# Mutating a minibinder against a starvation-inducible DNA-binding protein

The target is a starvation-inducible DNA-binding protein from Atopostipes. The binder covers a short loop and the adjoining helical surface, where exposed leucine and phenylalanine side chains sit among histidines and aspartates.

Target sequence: MVYSKTKDILNQIVADLYTMRVIVHQTHWYMRDHGFLFYHPLLDDFIDDIDDQVDEVAERLVTLDGAPYSTLQAFHENTQLEETKGTFDHTIEEQLARLLENYKKIADTLEKGIQISDEENDLVSQDMLIAIKGDVDKRIWMIQGDLGKAPGLEH

Starting binder, a helical design of 72 residues: MVRFEDLTPDEQEDLEEFFEAFERYRGGLDPRKIRKWVRKHRKSLKFYFEGYNLSDEELEELFDDALREFLQ

Folding the sequences together gives this model.
């Protein structure tokens, strides 16, 4: 099994998704703003999606004889996402904007993975990444819509 | 059964904000969509209202009652 570049990008995606899970969980815990009763449970849905996505990517990596990152240190050392200390000082609008920025980074990495898997003729990994990117793009679209519609979220 | 009027002022305000956010996010206040969302998230919502010891059905009835008050 050769797919060495595909395995590398799958592992990058594993690190980024686990880091995103922590970022979404932190947002869930530190939310104190208007609309809490709706948005707080909504972020559990985000976490469920991320859990399904990272498991699928990691299991594909194992199928290719790869070794998924599997420690918090490895996720932290390899992620492209930036973590910050939790704080109660942010509005829901600021929190959603931060989630949006991180989801966009993940979408870019998924796009790279789609292109790399195509180049290595790993069509199974490509199909999986296309499906995951579709879900991530839908999440981005929904968050952008919220930022454009709500009072105070228009900015 | 617990009704919207039985809730604290803070809880009442939180439900009003829920309906405002739901309306923005889902494009309306369709009672069937609200019940579906409440069923999906019942564990989180029951935790918020844990002091009332609500069953799943009582939680749904509370949201139905609160929606009726919100639309007045």
């Amino acid at each position: 099994m050769v797919y060495s570049k595909t395995k590398d990008i799958l592992n990058q995606i594993v690190a980024d998704l686990y880091t995103m899970r922590v970022i979404v969980h932190q947002t869930h815990w530190y939310m104190r703003d208007h609309g809490f009763l709706f948005y707080h449970p909504l972020l559990d849905d985000f976490i469920d999606d991320i859990d399904d996505q990272v498991d699928e990517v990691a299991e594909r990596l194992v199928t290719l004889d790869g070794a998924p990152y599997s420690t918090l240190q490895a996720f932290h050392e390899n992620t492209q996402l930036e973590e910050t200390k939790g704080t109660f000082d942010h509005t829901i609008e600021e929190q959603l904007a931060r989630l949006l920025e991180n989801y966009k980074k993940i979408a870019d990495t998924l796009e790279k993975g789609i292109q790399i898997s195509d180049e290595e003729n790993d069509l199974v990994s490509q199909d999986m990444l296309i499906a995951i990117k579709g879900d991530v793009d839908k999440r981005i679209w929904m968050i952008q819509g919220d930022l454009g519609k709500a009072p105070g979220l228009e900015h | 059964m617990v009704r919207f009027e039985d809730l604290t002022p803070d809880e009442q305000e939180d439900l009003e904000e829920f309906f405002e956010a739901f309306e923005r996010y889902r494009g309306g206040l369709d009672p069937r969509k609200i019940r579906k969302w409440v069923r999906k998230h019942r564990k989180s919502l029951k935790f918020y209202f844990e002091g009332y010891n609500l069953s799943d059905e009582e939680l749904e009835e509370l949201f139905d009652d609160a929606l009726r008050e919100f639309l007045q």

All structures and binding outcomes here come from computation, and none has been measured in an experiment.

At the start, the binder's first two helices surround target L37 and F38. Binder L15, F18, L45 and Y48 meet L37, while F18, A21, F22, Y25 and W37 meet F38. Nearby, binder K40 and H41 make polar contacts with target D45. Each round mutates the best design so far, called the incumbent, and is compared with it.

Round 1. F4Y leaves predicted affinity about the same. This binder position lies in a loop near the N-terminus, and neither ring makes steady contact with the target, so the added hydroxyl has no partner there. The starting design remains the incumbent.

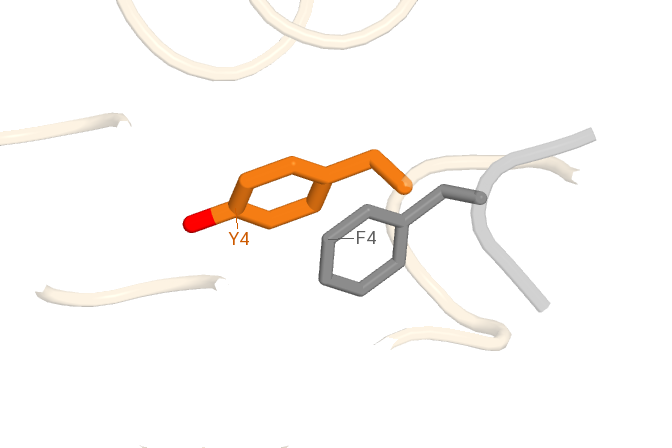
F4Y, with no target residue close enough to draw; close-ups show the old side chain in gray, the new one in orange and target residues in blue. Throughout, dashed lines are the polar contacts of just the one model drawn; a bond that most other predictions lack is treated as absent in the text.

Round 2. With F18I, predicted affinity falls sharply. From helix 1, binder F18 rests against both target L37 and F38, whereas the isoleucine variant cannot be placed on the target with confidence. Isoleucine is also hydrophobic, so the likely loss is the reach and flat face of the ring. F18 stays.

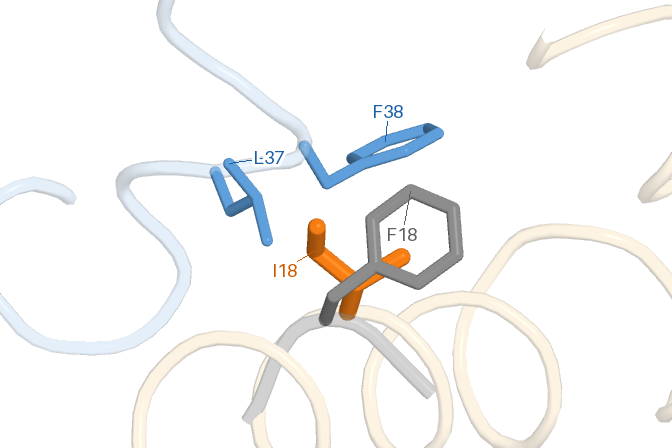
F18I laid onto the incumbent's pose, beside target L37 and F38.

Round 3. The F18V variant is expected to be a much weaker binder. Again the model finds no reliable binding arrangement. Valine is shorter still and probably cannot span target L37 and F38 as phenylalanine does. The mutation is dropped.

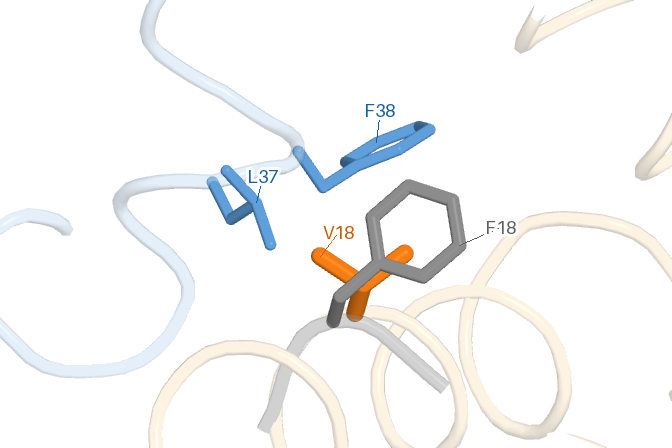
F18V overlaid on the incumbent's pose, with target L37 and F38.

Round 4. E61D makes no appreciable difference to predicted affinity. The mutation shortens an acidic side chain on binder helix 3, and neither version holds a contact with the target. The incumbent is unchanged.

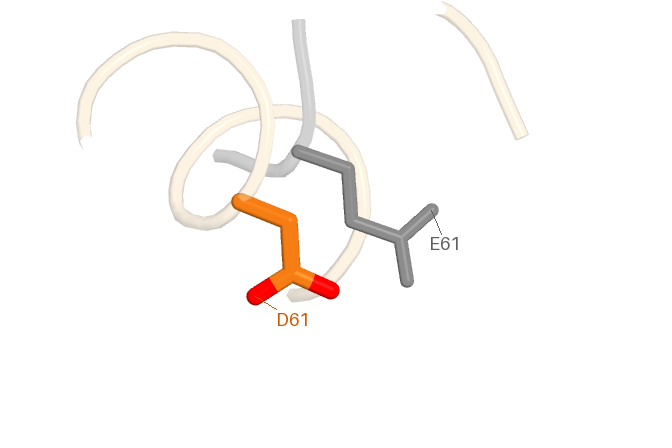
E61D, with no target residue within drawing range.

Round 5. L15W and L45Y together leave predicted affinity level. On helix 1, W15 touches target L37 as the leucine did. On helix 2, Y45 keeps its own contact with L37, hydrogen-bonds to that residue's backbone and reaches target P41. Binder E13 and D14 also pick up target H34. These additions bring no net gain, for reasons the contacts do not reveal, and both leucines stay.

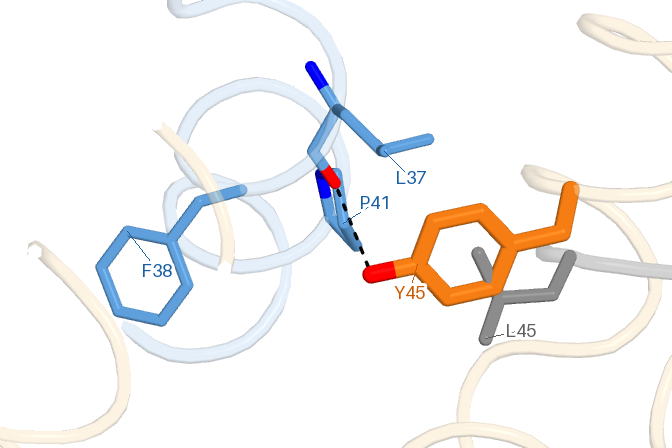
L45Y beside target L37, F38 and P41.

Round 6. Pairing F18R with F22I sends predicted affinity steeply down. The two helix 1 phenylalanines both lay against target F38, with F18 also covering L37, and the variant has no dependable pose. A charge at a hydrophobic patch and the loss of the rings are plausible causes, but this round cannot separate the mutations. Neither is kept.

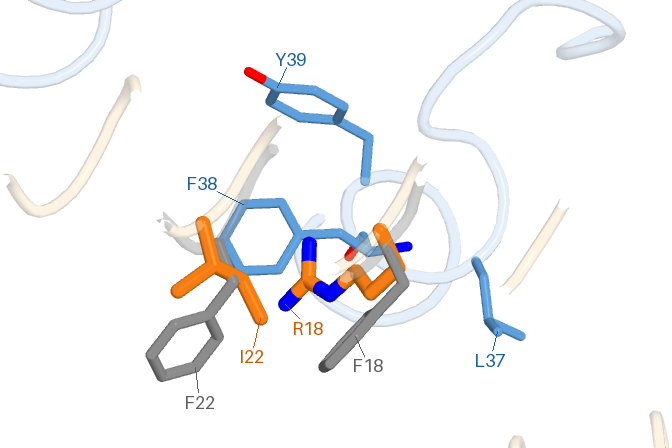
F18R and F22I laid onto the incumbent's pose, near target L37, F38 and Y39.

Round 7. F18W is expected to bind about as well as the incumbent. Tryptophan preserves the packing against target L37 and F38, although binder E17 loses its hydrogen bond to the backbone of target G35. Set beside isoleucine and valine, this suggests that position 18 needs an aromatic ring and gains nothing from a larger one. F18 is retained.

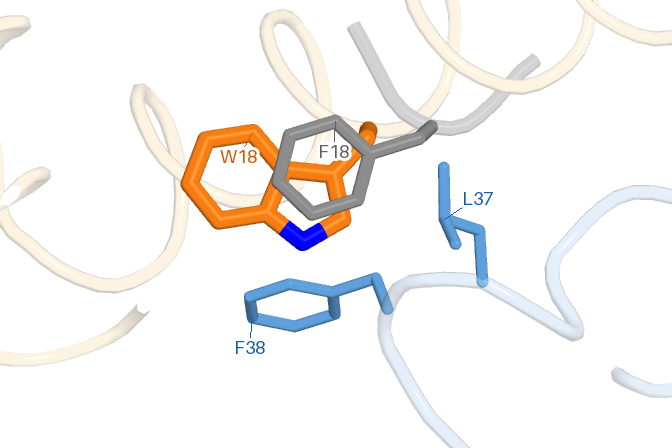
F18W against target L37 and F38.

Round 8. Predicted affinity falls with F22L and F63I. Binder L22 still touches target F38, but I63 on helix 3 loses the glancing contact that F63 had with target L37, and the bond from binder E17 to target G35 disappears. The smaller side chains may pack less fully, at the interface or within the binder, though either mutation could be responsible. Both are discarded.

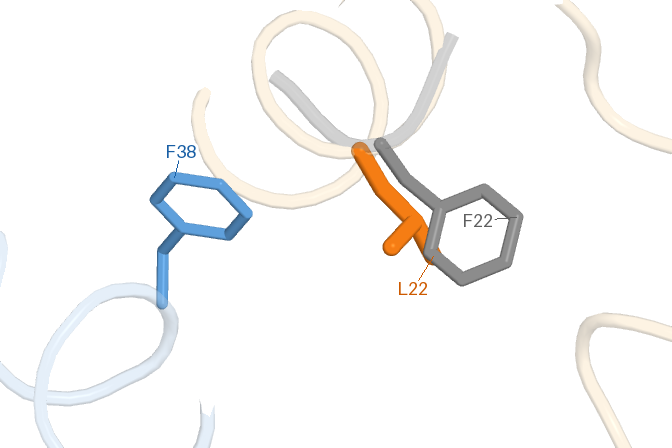
F22L beside target F38, with the old binder laid onto the new pose.

Round 9. F18K is expected to be a far weaker binder. The ring's packing on target L37 and F38 gives way to an uncertain placement of the whole binder. Lysine has length, but it is flexible and charged, which probably makes it a poor partner for these nonpolar side chains. The incumbent stands.

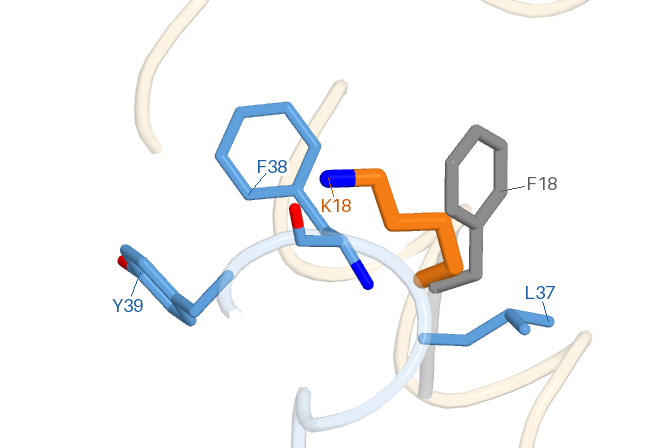
F18K superposed on the incumbent's pose, with target L37, F38 and Y39.

Round 10. F22N with Y25K produces a large fall in predicted affinity. Binder F22 covered target F38, and Y25, a turn further along helix 1, covered F38, L42 and M142. No trustworthy pose emerges once both are replaced. Polar and charged groups are likely ill suited to this greasy surface, but each mutation's share is unknown. The pair is dropped.

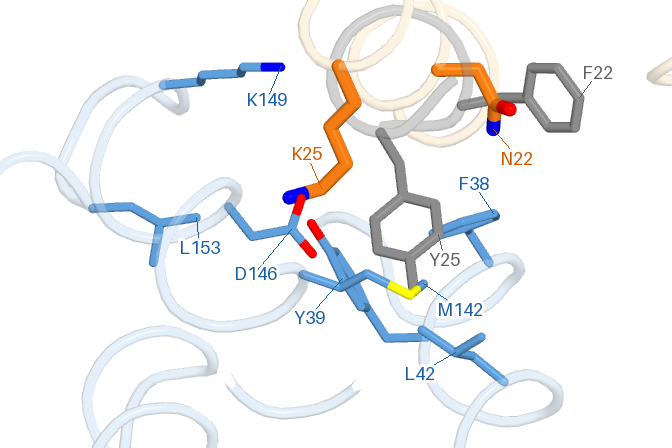
Y25K and F22N laid onto the incumbent's pose, near target F38, Y39, L42, M142 and D146.

Round 11. With Y25W, predicted affinity rises sharply. Tryptophan keeps the tyrosine's contacts with target F38, L42 and M142 and extends to F46, I143 and D146, hydrogen-bonding to the last. Binder R24 gains a hydrogen bond to target Y39, while E17 loses its bond to target G35. The indole seems to suit this site in two ways: its broad face fills a hydrophobic hollow, and its NH can donate to the aspartate. This variant becomes the incumbent.

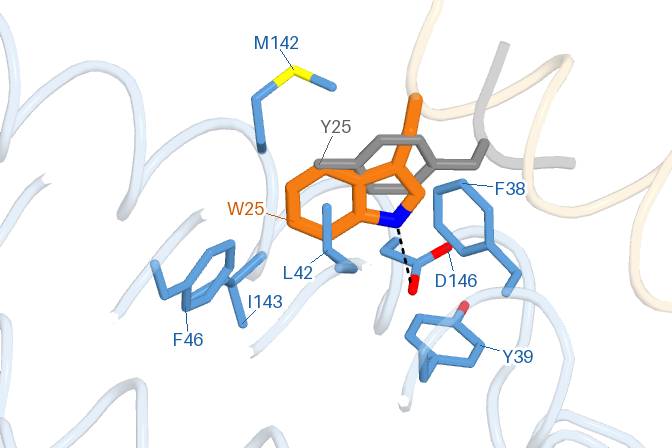
Y25W among target F38, Y39, L42, F46, M142, I143 and D146.

Round 12. W37R is expected to be a much weaker binder. In the incumbent, this helix 2 tryptophan lies across target F38, P41 and L42. Arginine gives up that packing and forms a salt bridge with target D45. An exposed ion pair, competing with water, apparently cannot repay the loss of so much hydrophobic contact. W37 stays.

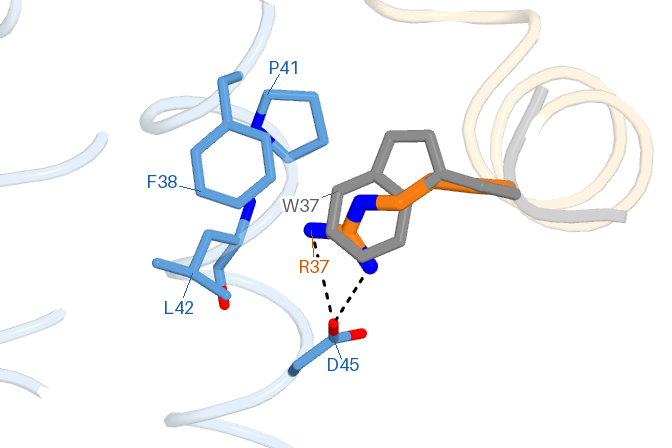
W37R with target F38, P41, L42 and D45.

Round 13. D14E raises predicted affinity. On helix 1, the aspartate only hydrogen-bonded to target H34. Glutamate packs along target H34, G35 and L37 and hydrogen-bonds to the backbone of G35, F36 and L37, and binder E17 regains its bond to G35. The charge is unchanged, so the extra methylene probably helps by bringing the carboxylate within reach of backbone NH groups. E14 joins W25 in the incumbent.

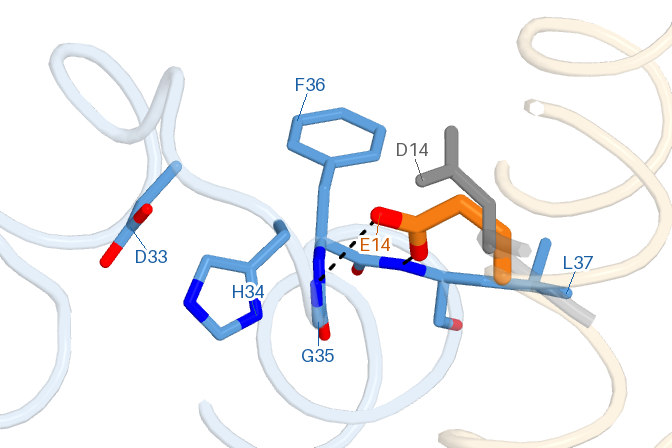
D14E beside target D33, H34, G35, F36 and L37.

Round 14. Combining A21N with W25Y lowers predicted affinity. Binder N21 touches target F38 and Y39 as the alanine did, but Y25 loses target F46, I143 and D146. New contacts from binder H41 to the backbone of target P41, and from binder F47 to target F36, do not make up the difference. Round 11 points to the lost tryptophan as the likely cause, leaving the effect of asparagine unresolved. The incumbent keeps A21 and W25.

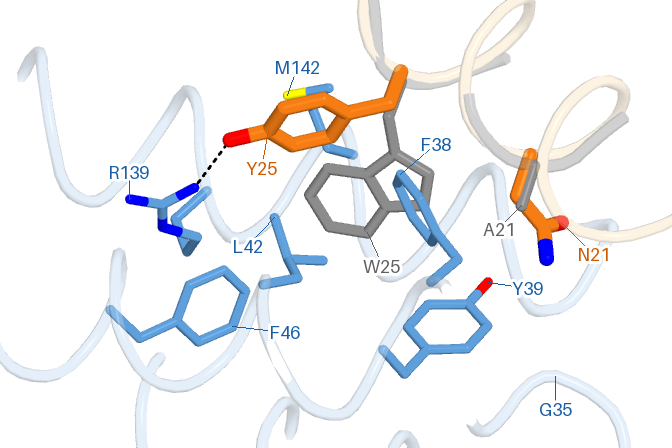
W25Y and A21N, with target residues including F38, Y39, L42, F46 and M142.

Round 15. The variant with E17T and R26Y is expected to be a stronger binder. Both positions are on helix 1. T17 trades the glutamate's bond to the target G35 backbone for packing and a hydrogen bond with target H34. Y26 lies against target F38, where the arginine had no lasting target contact. Binder E13 and E14 also add contacts with H34, and R24 reaches target A150. A closer fit to the loop and another ring on F38 could each help, so the credit belongs to the pair. Both enter the incumbent.

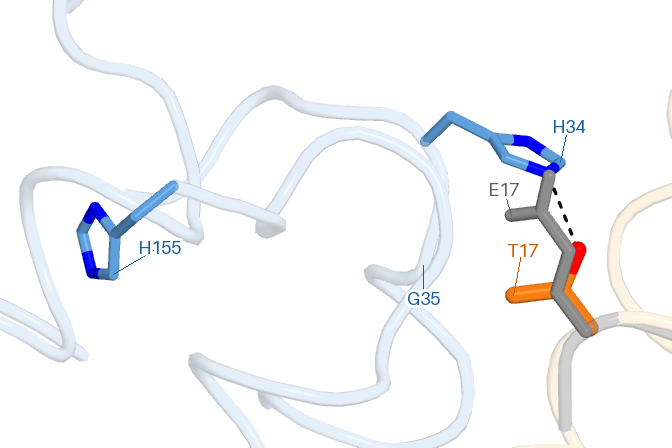
E17T near target H34, G35 and H155.

Round 16. F18R, now alone, makes predicted affinity fall steeply. The packing on target L37 and F38 is gone, and the model cannot settle on a pose. As with lysine, a flexible cation seems unable to replace the ring, even with the gains made elsewhere. The incumbent keeps F18.

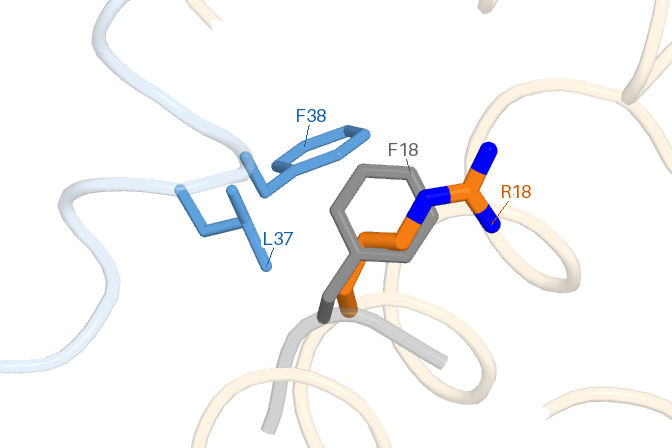
F18R laid onto the incumbent's pose, beside target L37 and F38.

The best design overall is the incumbent from round 15, carrying D14E, E17T, Y25W and R26Y. It has a confidently modelled interface and is expected to be a far stronger binder than the starting design.

Final binder: MVRFEDLTPDEQEELETFFEAFERWYGGLDPRKIRKWVRKHRKSLKFYFEGYNLSDEELEELFDDALREFLQ

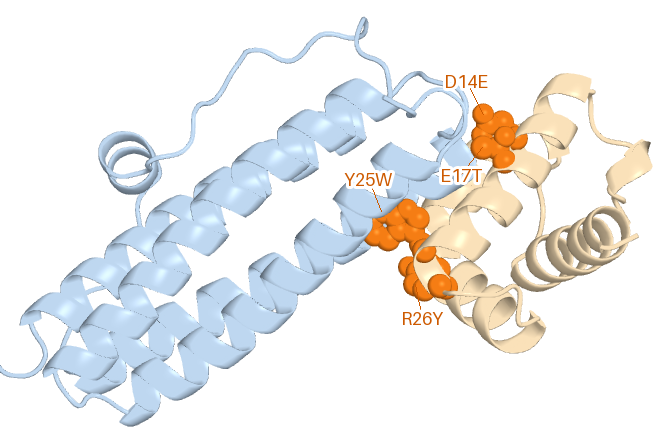
The final complex, with the target in pale blue, the binder in pale orange and side chains that differ from the start as orange spheres.

The predictions favor a binder that encloses target L37 and F38 in hydrophobic side chains. Binder position 18 needs an aromatic ring, either phenylalanine or tryptophan. Position 25 does best with tryptophan, reaching target F46, I143 and D146, and tryptophan at 37 covers target F38, P41 and L42. F22 is worth keeping, although it was never changed alone.

Around this core, the predictions favor glutamate at binder position 14, long enough to bond to the target backbone from G35 to L37, and the pairing of T17 at target H34 with Y26 at target F38. Binder R24 and K40 form modelled salt bridges with the surrounding aspartates, but their value is untested. The changes to avoid are small aliphatic or positively charged side chains at 18, and trading the packing of W37 for a salt bridge. Conservative swaps away from the interface, as at 4 and 61, offer no predicted gain.